# Tuning a nanobody against a fish cystatin

The target was a cystatin domain-containing protein from teleost fish.

Target sequence: MGGRSEASMDEQGVKDALQYAVVEHNKERNDLYISQVAKVVKVEKQVVAGIKYYFTVEMARTSCRKGGVEKLCAVHDDPEIAAPYECTFDVWSQPWIHSIVVTKGCNH

Starting nanobody, numbered sequentially along the chain: QVQLQESGGGLVQAGGSLRLSCAASGRTSGILVMGWFRQAPGKEREFVAAINWLFDNTYDADSVKGRFAISRDNAKNTVYLQMNSLKPEDTAVYYCAADRSLLGVRKPESYAYWGQGTQVTVSS

Backbone model:
């Protein structure tokens, strides 16, 4: 198995993995508002049994409340309300068994 | 080191349509937002539309909602602004912009990279 290497946000697999992690992050949060990626700090990948993606991102509050009506919205325009925070997402994808596992760590 | 190139501007009659394109090149990894601003003579640069590069959700200024649509080509680092039902007040230089942060997408000062602009003129 290879070591971790830098990955590009231009790769669709990388985008898909991050999108999945953000959706899971919002499902698991006990906040009234949806958070969104405000900045991608670092992306790595590793060929394992499948592909494991390693994201370091800044997340920020949007103006959208959680619920069945609201979709992902813009990061809030006011920096004090947006309140960006750093998270890591490790996303392990094994597509042949339709498995995606997210492990996260957020600082706030 | 991101270069943005606009195209598709021109002269069109009121009620007509134009499609602007903006191609990004250079170190584009990490760009999360691309959008359009416009500036009419004697006015401040005004937000028009933007697209989140990661989730494809869009942002529109109220003045263009329902008439303009921003989109992107997944195979290219290119965004498009489809402008329909054009009015004389849409006359402006249209600028493409890009940034690595989604903080403040409606504010011109939040964007690090800018194109040189393309003129759109809507005649009555």
């Amino acid at each position: 198995m290879g070591g971790r290497s830098e990955a590009s946000m231009d790769e669709q697999g990388v985008k898909d993995a991050l999108q999945y992690a953000v959706v899971e992050h919002n499902k698991e949060r006990n906040d009234l508002y949806i958070s969104q990626v405000a900045k991608v700090v670092k992306v790595e990948k590793q060929v394992v049994a499948g592909i494991k993606y390693y994201f370091t991102v800044e997340m920020a509050r949007t103006s959208c409340r959680k619920g069945g009506v609201e979709k992902l919205c813009a990061v809030h325009d006011d920096p004090e309300i947006a309140a960006p925070y750093e998270c890591t997402f490790d996303v392990w994808s094994q597509p042949w068994i339709h498995s995606i596992v997210v492990t996260k760590g957020c600082n706030h | 080191q991101v270069q943005l190139q606009e195209s598709g501007g021109g002269l069109v009659q009121a009620g007509g349509s134009l499609r602007l394109s903006c191609a990004a090149s250079g170190r584009t990894s990490g760009i999360l937002v691309m959008g359009w601003f416009r500036q009419a003579p004697g006015k401040e640069r005004e937000f028009v539309a933007a697209i989140n590069w990661l989730f494809d959700n869009t942002y529109d200024a109220d003045s263009v909602k329902g008439r303009f649509a921003i989109s992107r080509d997944n195979a290219k680092n290119t965004v498009y602004l489809q402008m329909n039902s054009l009015k004389p007040e849409d006359t402006a230089v249209y600028y493409c912009a890009a940034d690595r942060s989604l903080l403040g997408v409606r504010k011109p000062e939040s964007y690090a990279y800018w194109g040189q602009g393309t003129q759109v003129t809507v005649s009555s």

All structures and binding outcomes here were computed, and none was measured.

1. The binder bearing L102K+L103W was predicted to engage the target far less tightly than the starting design, which remained the incumbent. Both CDR3 leucines had rested against the target's A38, with L102 also making a backbone hydrogen bond to it and L103 reaching target P84. The candidate could not be placed on the target with confidence. A charge, a bulky ring or both may have been too much for this small nonpolar patch.

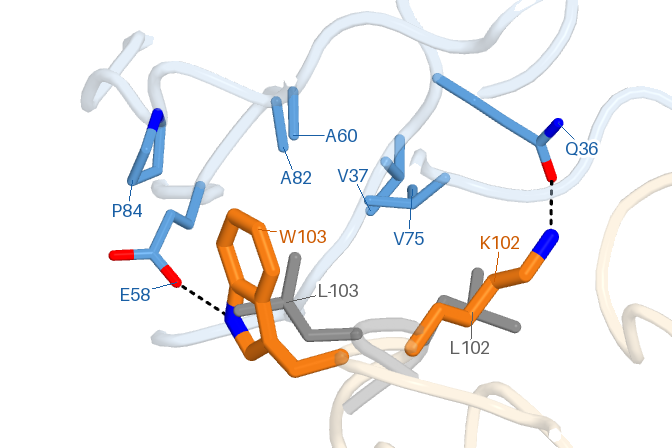
L102K+L103W near target V37, E58, A60 and P84, with old side chains in gray, new ones in orange and target residues in blue. Only one of the repeated predictions is pictured each time, with dashes for its possible hydrogen bonds; some don't hold up in repeat predictions, and the text doesn't count them.

2. N57Q+Y59N, in CDR2, was classed by the prediction as strongly affinity-reducing. Where N57 had only grazed the target, Q57 hydrogen-bonded to its Q36 and leaned on its L72. Binder position 59 also shifted to L72, leaving target A74. The new contacts apparently could not make up for what was removed, perhaps chiefly the tyrosine ring.

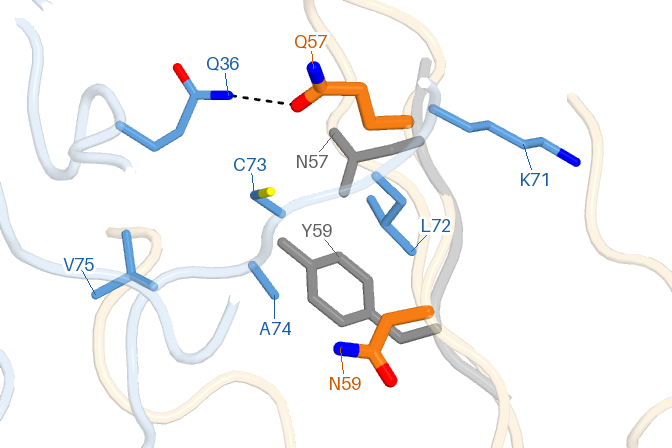
N57Q+Y59N beside target Q36, L72 and A74.

3. For F55L+R100E, predicted binding held about level, and the incumbent stayed. In CDR2, F55 had touched target Q19, V22 and Q36. Leucine kept only Q36, and its neighbor L54 lost a backbone hydrogen bond to Q19. In CDR3, position 100 merely skimmed target A38, K39 and V40 with either charge.

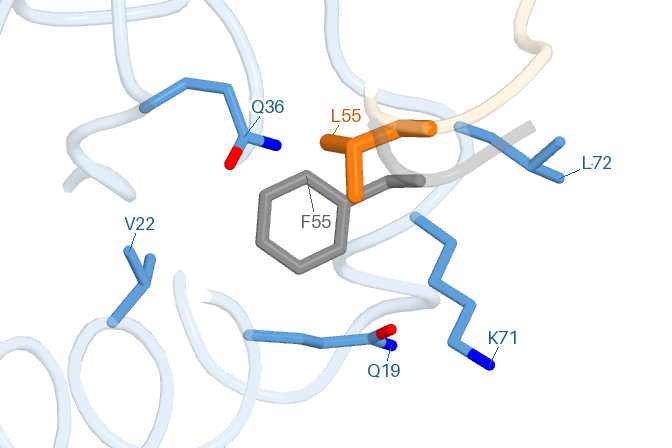
F55L with target Q19, V22 and Q36.

4. With F55S+G104Y, the modelled binder held the target less firmly. Y104 in CDR3 found target P79, but S55 made no lasting contact, and the adjacent L54 lost its packing on target K15 and L18 and its hydrogen bond to Q19. Serine may have been too small and polar to keep this part of CDR2 seated.

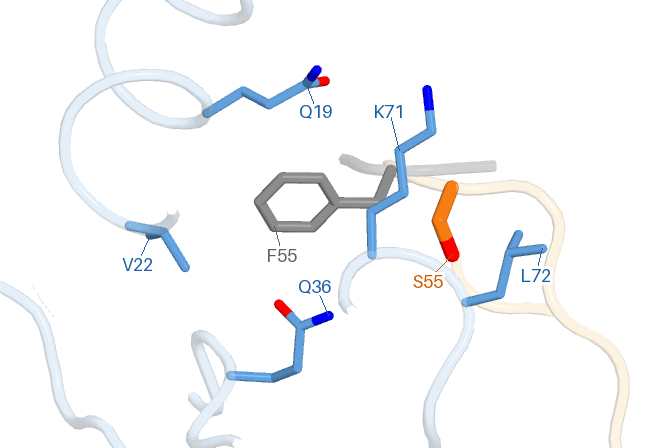
F55S near target Q19, V22 and Q36.

5. The F55P+L103N variant lost a great deal of predicted affinity, and no reliable binding arrangement emerged. It removed both the ring that had met target Q19, V22 and Q36 and the leucine that had met A38 and P84. Proline restricts the backbone and asparagine is a poor partner for nonpolar surfaces, so either could have contributed.

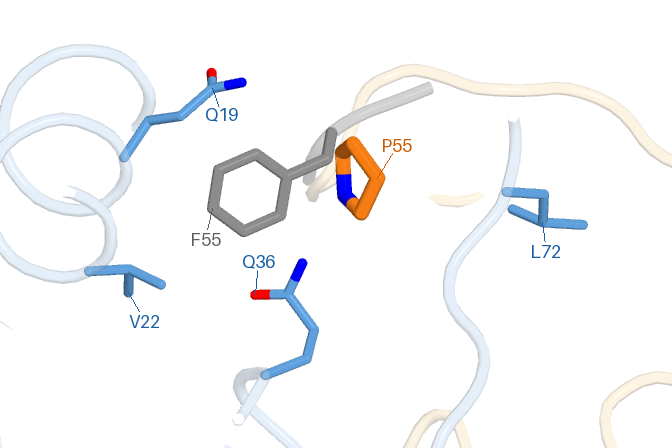
F55P alongside target Q19, V22 and Q36.

6. As a result of L32M+L54W+F55L, predicted affinity was gained, and this candidate became the incumbent. W54 kept the leucine's packing on target K15, L18, Q19 and V37 and extended to M9, though without the backbone hydrogen bond to Q19. M32 in CDR1 stayed on target V40 but left K39, which the binder's S101 picked up, while L55 retained only target Q36. The broad indole plausibly covered the helix and its surroundings better, although it was not tested alone.

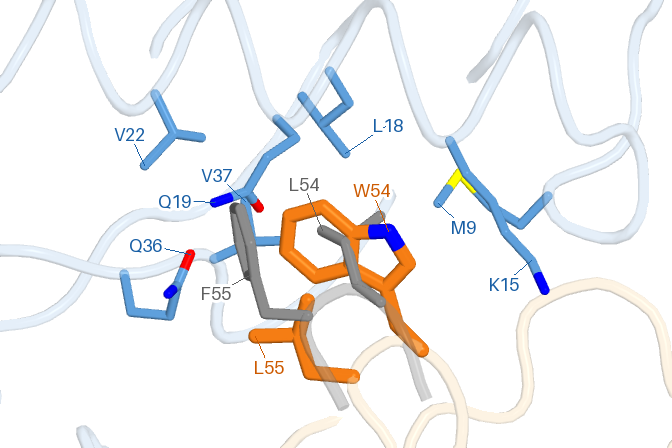
L54W+F55L among target M9, K15, L18, Q19 and Q36.

7. The binder bearing M32A+L55V was expected to engage the target less tightly than the incumbent. A32 gave up the methionine's contact with target V40 and only brushed A38, while V55 lost target Q36. The binder's W54 gained V40 but left K15 and L18. The longer side chains may have helped hold the tryptophan against the target helix.

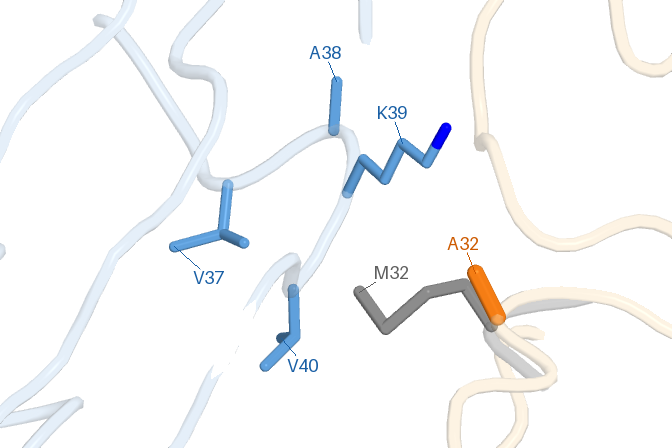
M32A beside target V37, A38, K39 and V40.

8. The computed verdict on L55H+R106N was affinity-reducing. H55 scarcely reached target Q36, where leucine had packed. In CDR3, N106 still touched target D77 but, being neutral, could not keep the arginine's salt bridge. The binder's W54 also lost target L18 and V37, and new packing by its M32 and N57 apparently did not compensate.

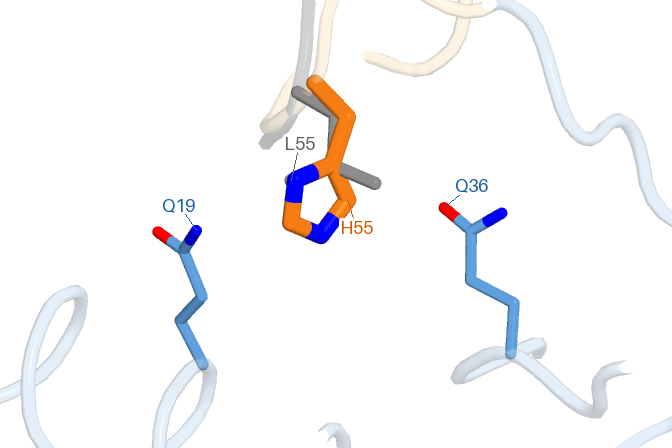
L55H with target Q19 and Q36.

9. Next came S29G+G30L, for which predicted binding improved, making it the incumbent. Neither CDR1 position had held a steady contact before. Now G29 formed a backbone-to-backbone hydrogen bond with target M9, and L30 settled against target V40. The binder's R27 also gained a salt bridge to target E6, while its R100 packed against K39 and hydrogen-bonded to the V41 backbone. A flexible glycine beside a hydrophobic anchor probably let the loop lie closer.

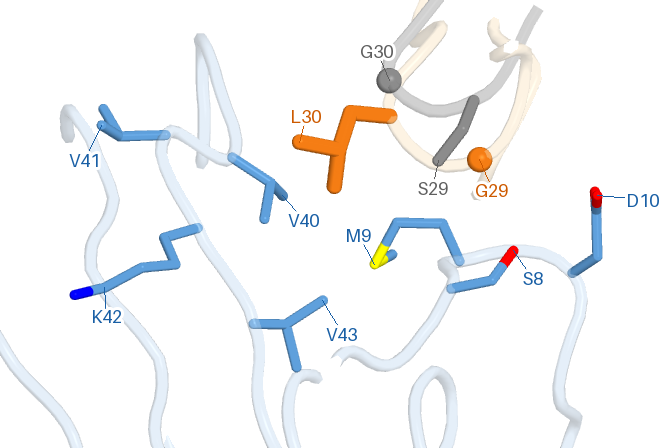
S29G+G30L near target S8, M9, D10 and V40.

10. With R27N+L30I, the binder was predicted to hold the target less firmly. N27 lost the salt bridge to target E6, I30 came away from target V40, and the binder's G29 no longer bonded to M9. Isoleucine is about as hydrophobic as leucine but branches nearer the backbone, so shape may have mattered alongside the lost charge.

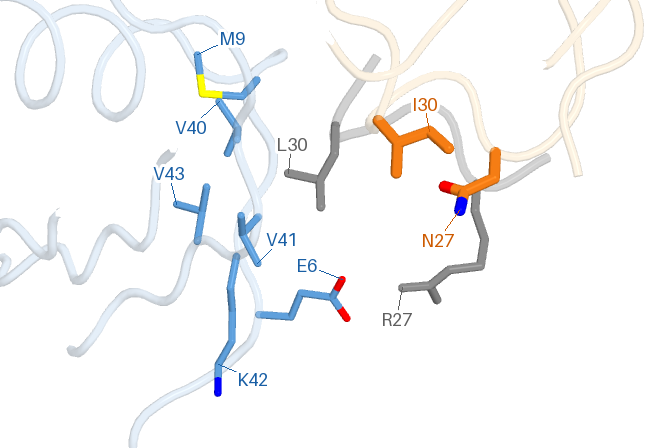
R27N+L30I with target E6, M9 and V40.

11. The G29L+L30I+L55F variant lost affinity in the prediction. L29 touched target D10 in place of the backbone bond to M9, and I30 again missed V40. The binder's R27 lost target E6, its M32 traded V40 for V37, and its W54 left Q19. F55 did reach target M9, L18 and Q19, but the disruption of CDR1 seems to have outweighed that.

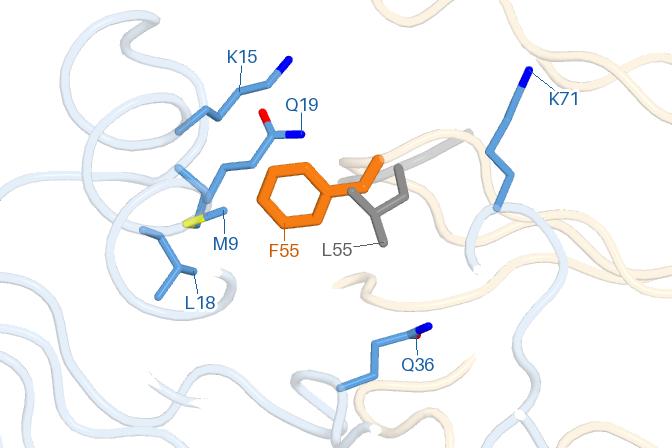
L55F among target M9, L18, Q19 and Q36.

12. W53L+G104R brought a gain in predicted affinity and became the incumbent. In CDR3, R104 lay against target P79, where glycine had made no stable contact. In CDR2, W53 had only brushed target D10 and K15, and L53 had no regular partner. Next door, W54 exchanged packing on target V37 for a hydrogen bond to Q36. Added reach in CDR3, less crowding in CDR2 or both could explain the gain.

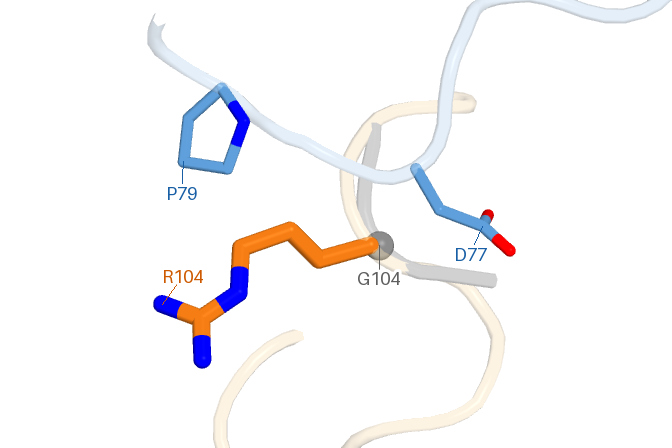
G104R beside target D77 and P79.

13. The binder bearing S101E+R106N engaged the target far less tightly than the incumbent in the model. E101 kept the serine's contact with target K39 but brought a negative charge close to target E58. N106 lost the salt bridge to target D77 and found nothing in its place. Both substitutions made CDR3 less positive near acidic residues, a likely electrostatic mismatch.

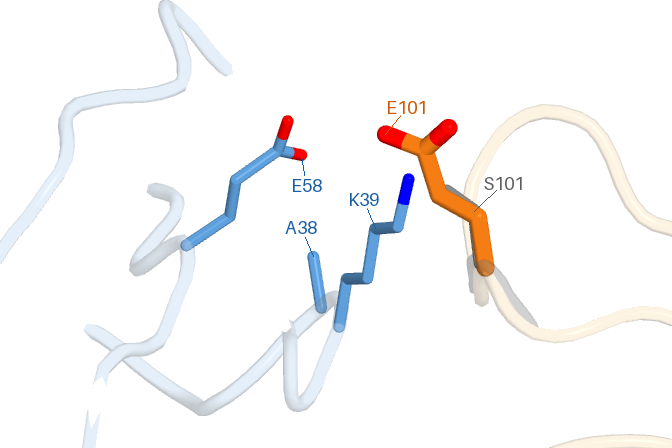
S101E near target A38, K39 and E58.

14. G29S+W54L+L55F was classed as reducing predicted affinity. All three substitutions restored starting residues. S29 hydrogen-bonded to target S8 and the M9 backbone, replacing glycine's backbone-to-backbone bond. L54 regained target V37 and the backbone bond to Q19, but lacked the tryptophan's M9 packing and Q36 hydrogen bond. F55 swapped target K71 for Q19. The result fitted a preference for W54 beside L55 without isolating either.

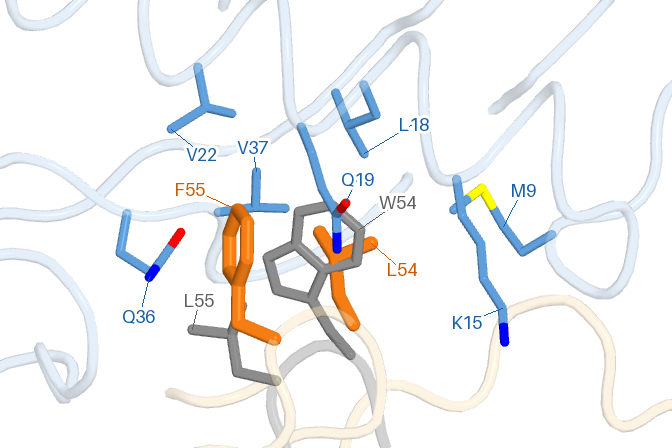
W54L+L55F among target M9, K15, L18, Q19 and Q36.

15. In the case of L30Q+L55V, computed binding worsened. Polar Q30 only skirted target V40, where leucine had packed, and the shorter V55 hardly reached target Q36 and K71. Leucine seems to have offered a useful combination of length and nonpolar surface at both sites.

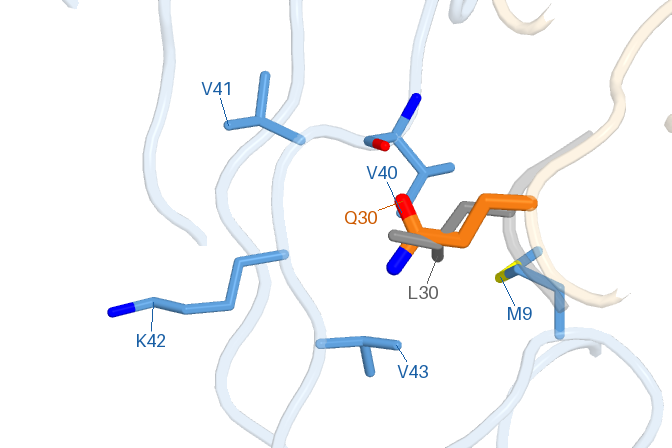
L30Q beside target V40, V41 and K42.

16. With Y59V+S101I, the binder was expected to hold the target far less firmly. V59 moved from target A74 to L72, as asparagine had, while I101 stayed on target K39. Elsewhere, the binder's W54 lost its hydrogen bond to Q36, its L55 came off Q36, and its R100 came off K39. Both candidates lacking Y59 fared very poorly, which suggests the ring mattered, though each carried a second substitution.

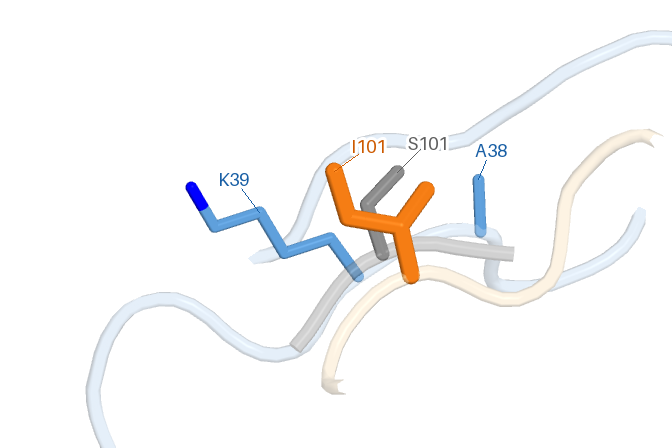
S101I with target A38 and K39.

17. The G29R+L30M variant lost predicted affinity. M30 kept target V40 and added V43. R29 formed a salt bridge with target E6, but the binder's R27 lost its own, and glycine's backbone bond to target M9 disappeared. The new arginine appears to have taken over an existing partner at the cost of a hydrogen bond.

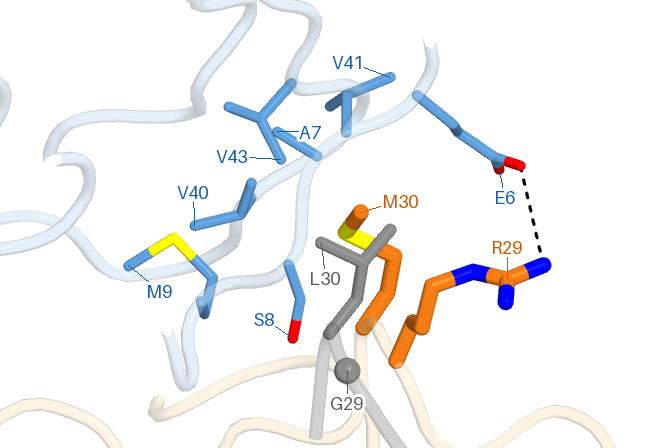
G29R+L30M near target E6, M9, V40 and V43.

The best design overall was candidate 12, carrying S29G+G30L+L32M+W53L+L54W+F55L+G104R. It was predicted to bind far better than the starting nanobody, and its interface was modelled with confidence.

Final sequence: QVQLQESGGGLVQAGGSLRLSCAASGRTGLIMVMGWFRQAPGKEREFVAAINLWLDNTYDADSVKGRFAISRDNAKNTVYLQMNSLKPEDTAVYYCAADRSLLRVRKPESYAYWGQGTQVTVSS

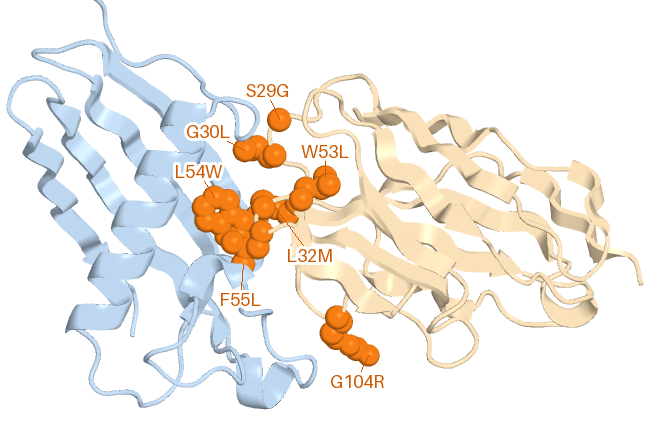
The final complex, with the target in pale blue, the binder in pale orange and side chains that differ from the start as orange spheres.

What does this target want from a binder? Substitutions always came in groups, so preferences at single positions are inferences. In CDR1, the predictions favor arginine at 27 to pair with target E6, glycine at 29 for the backbone bond to M9, and long nonpolar side chains, leucine at 30 and methionine at 32, against V40. In CDR2, they favor tryptophan at 54 spanning target M9, the helix and Q36, with leucine at 55 against Q36 and K71 and tyrosine at 59 on A74.

In CDR3, they favor arginine at 100 bonding to the backbone of target V40 and V41, a small serine at 101 against K39, and leucines at 102 and 103 over the A38 and P84 patch. Arginines at 104 and 106 meet target P79 and D77, respectively.

The predictions argue against shrinking binder positions 32, 54 or 59, putting isoleucine or a polar residue at 30, going smaller than leucine at 55, placing an acid near target E58, and giving up the salt bridges to E6 or D77. They also favor checking the neighbors of any new contact, since several candidates gained one while losing others nearby.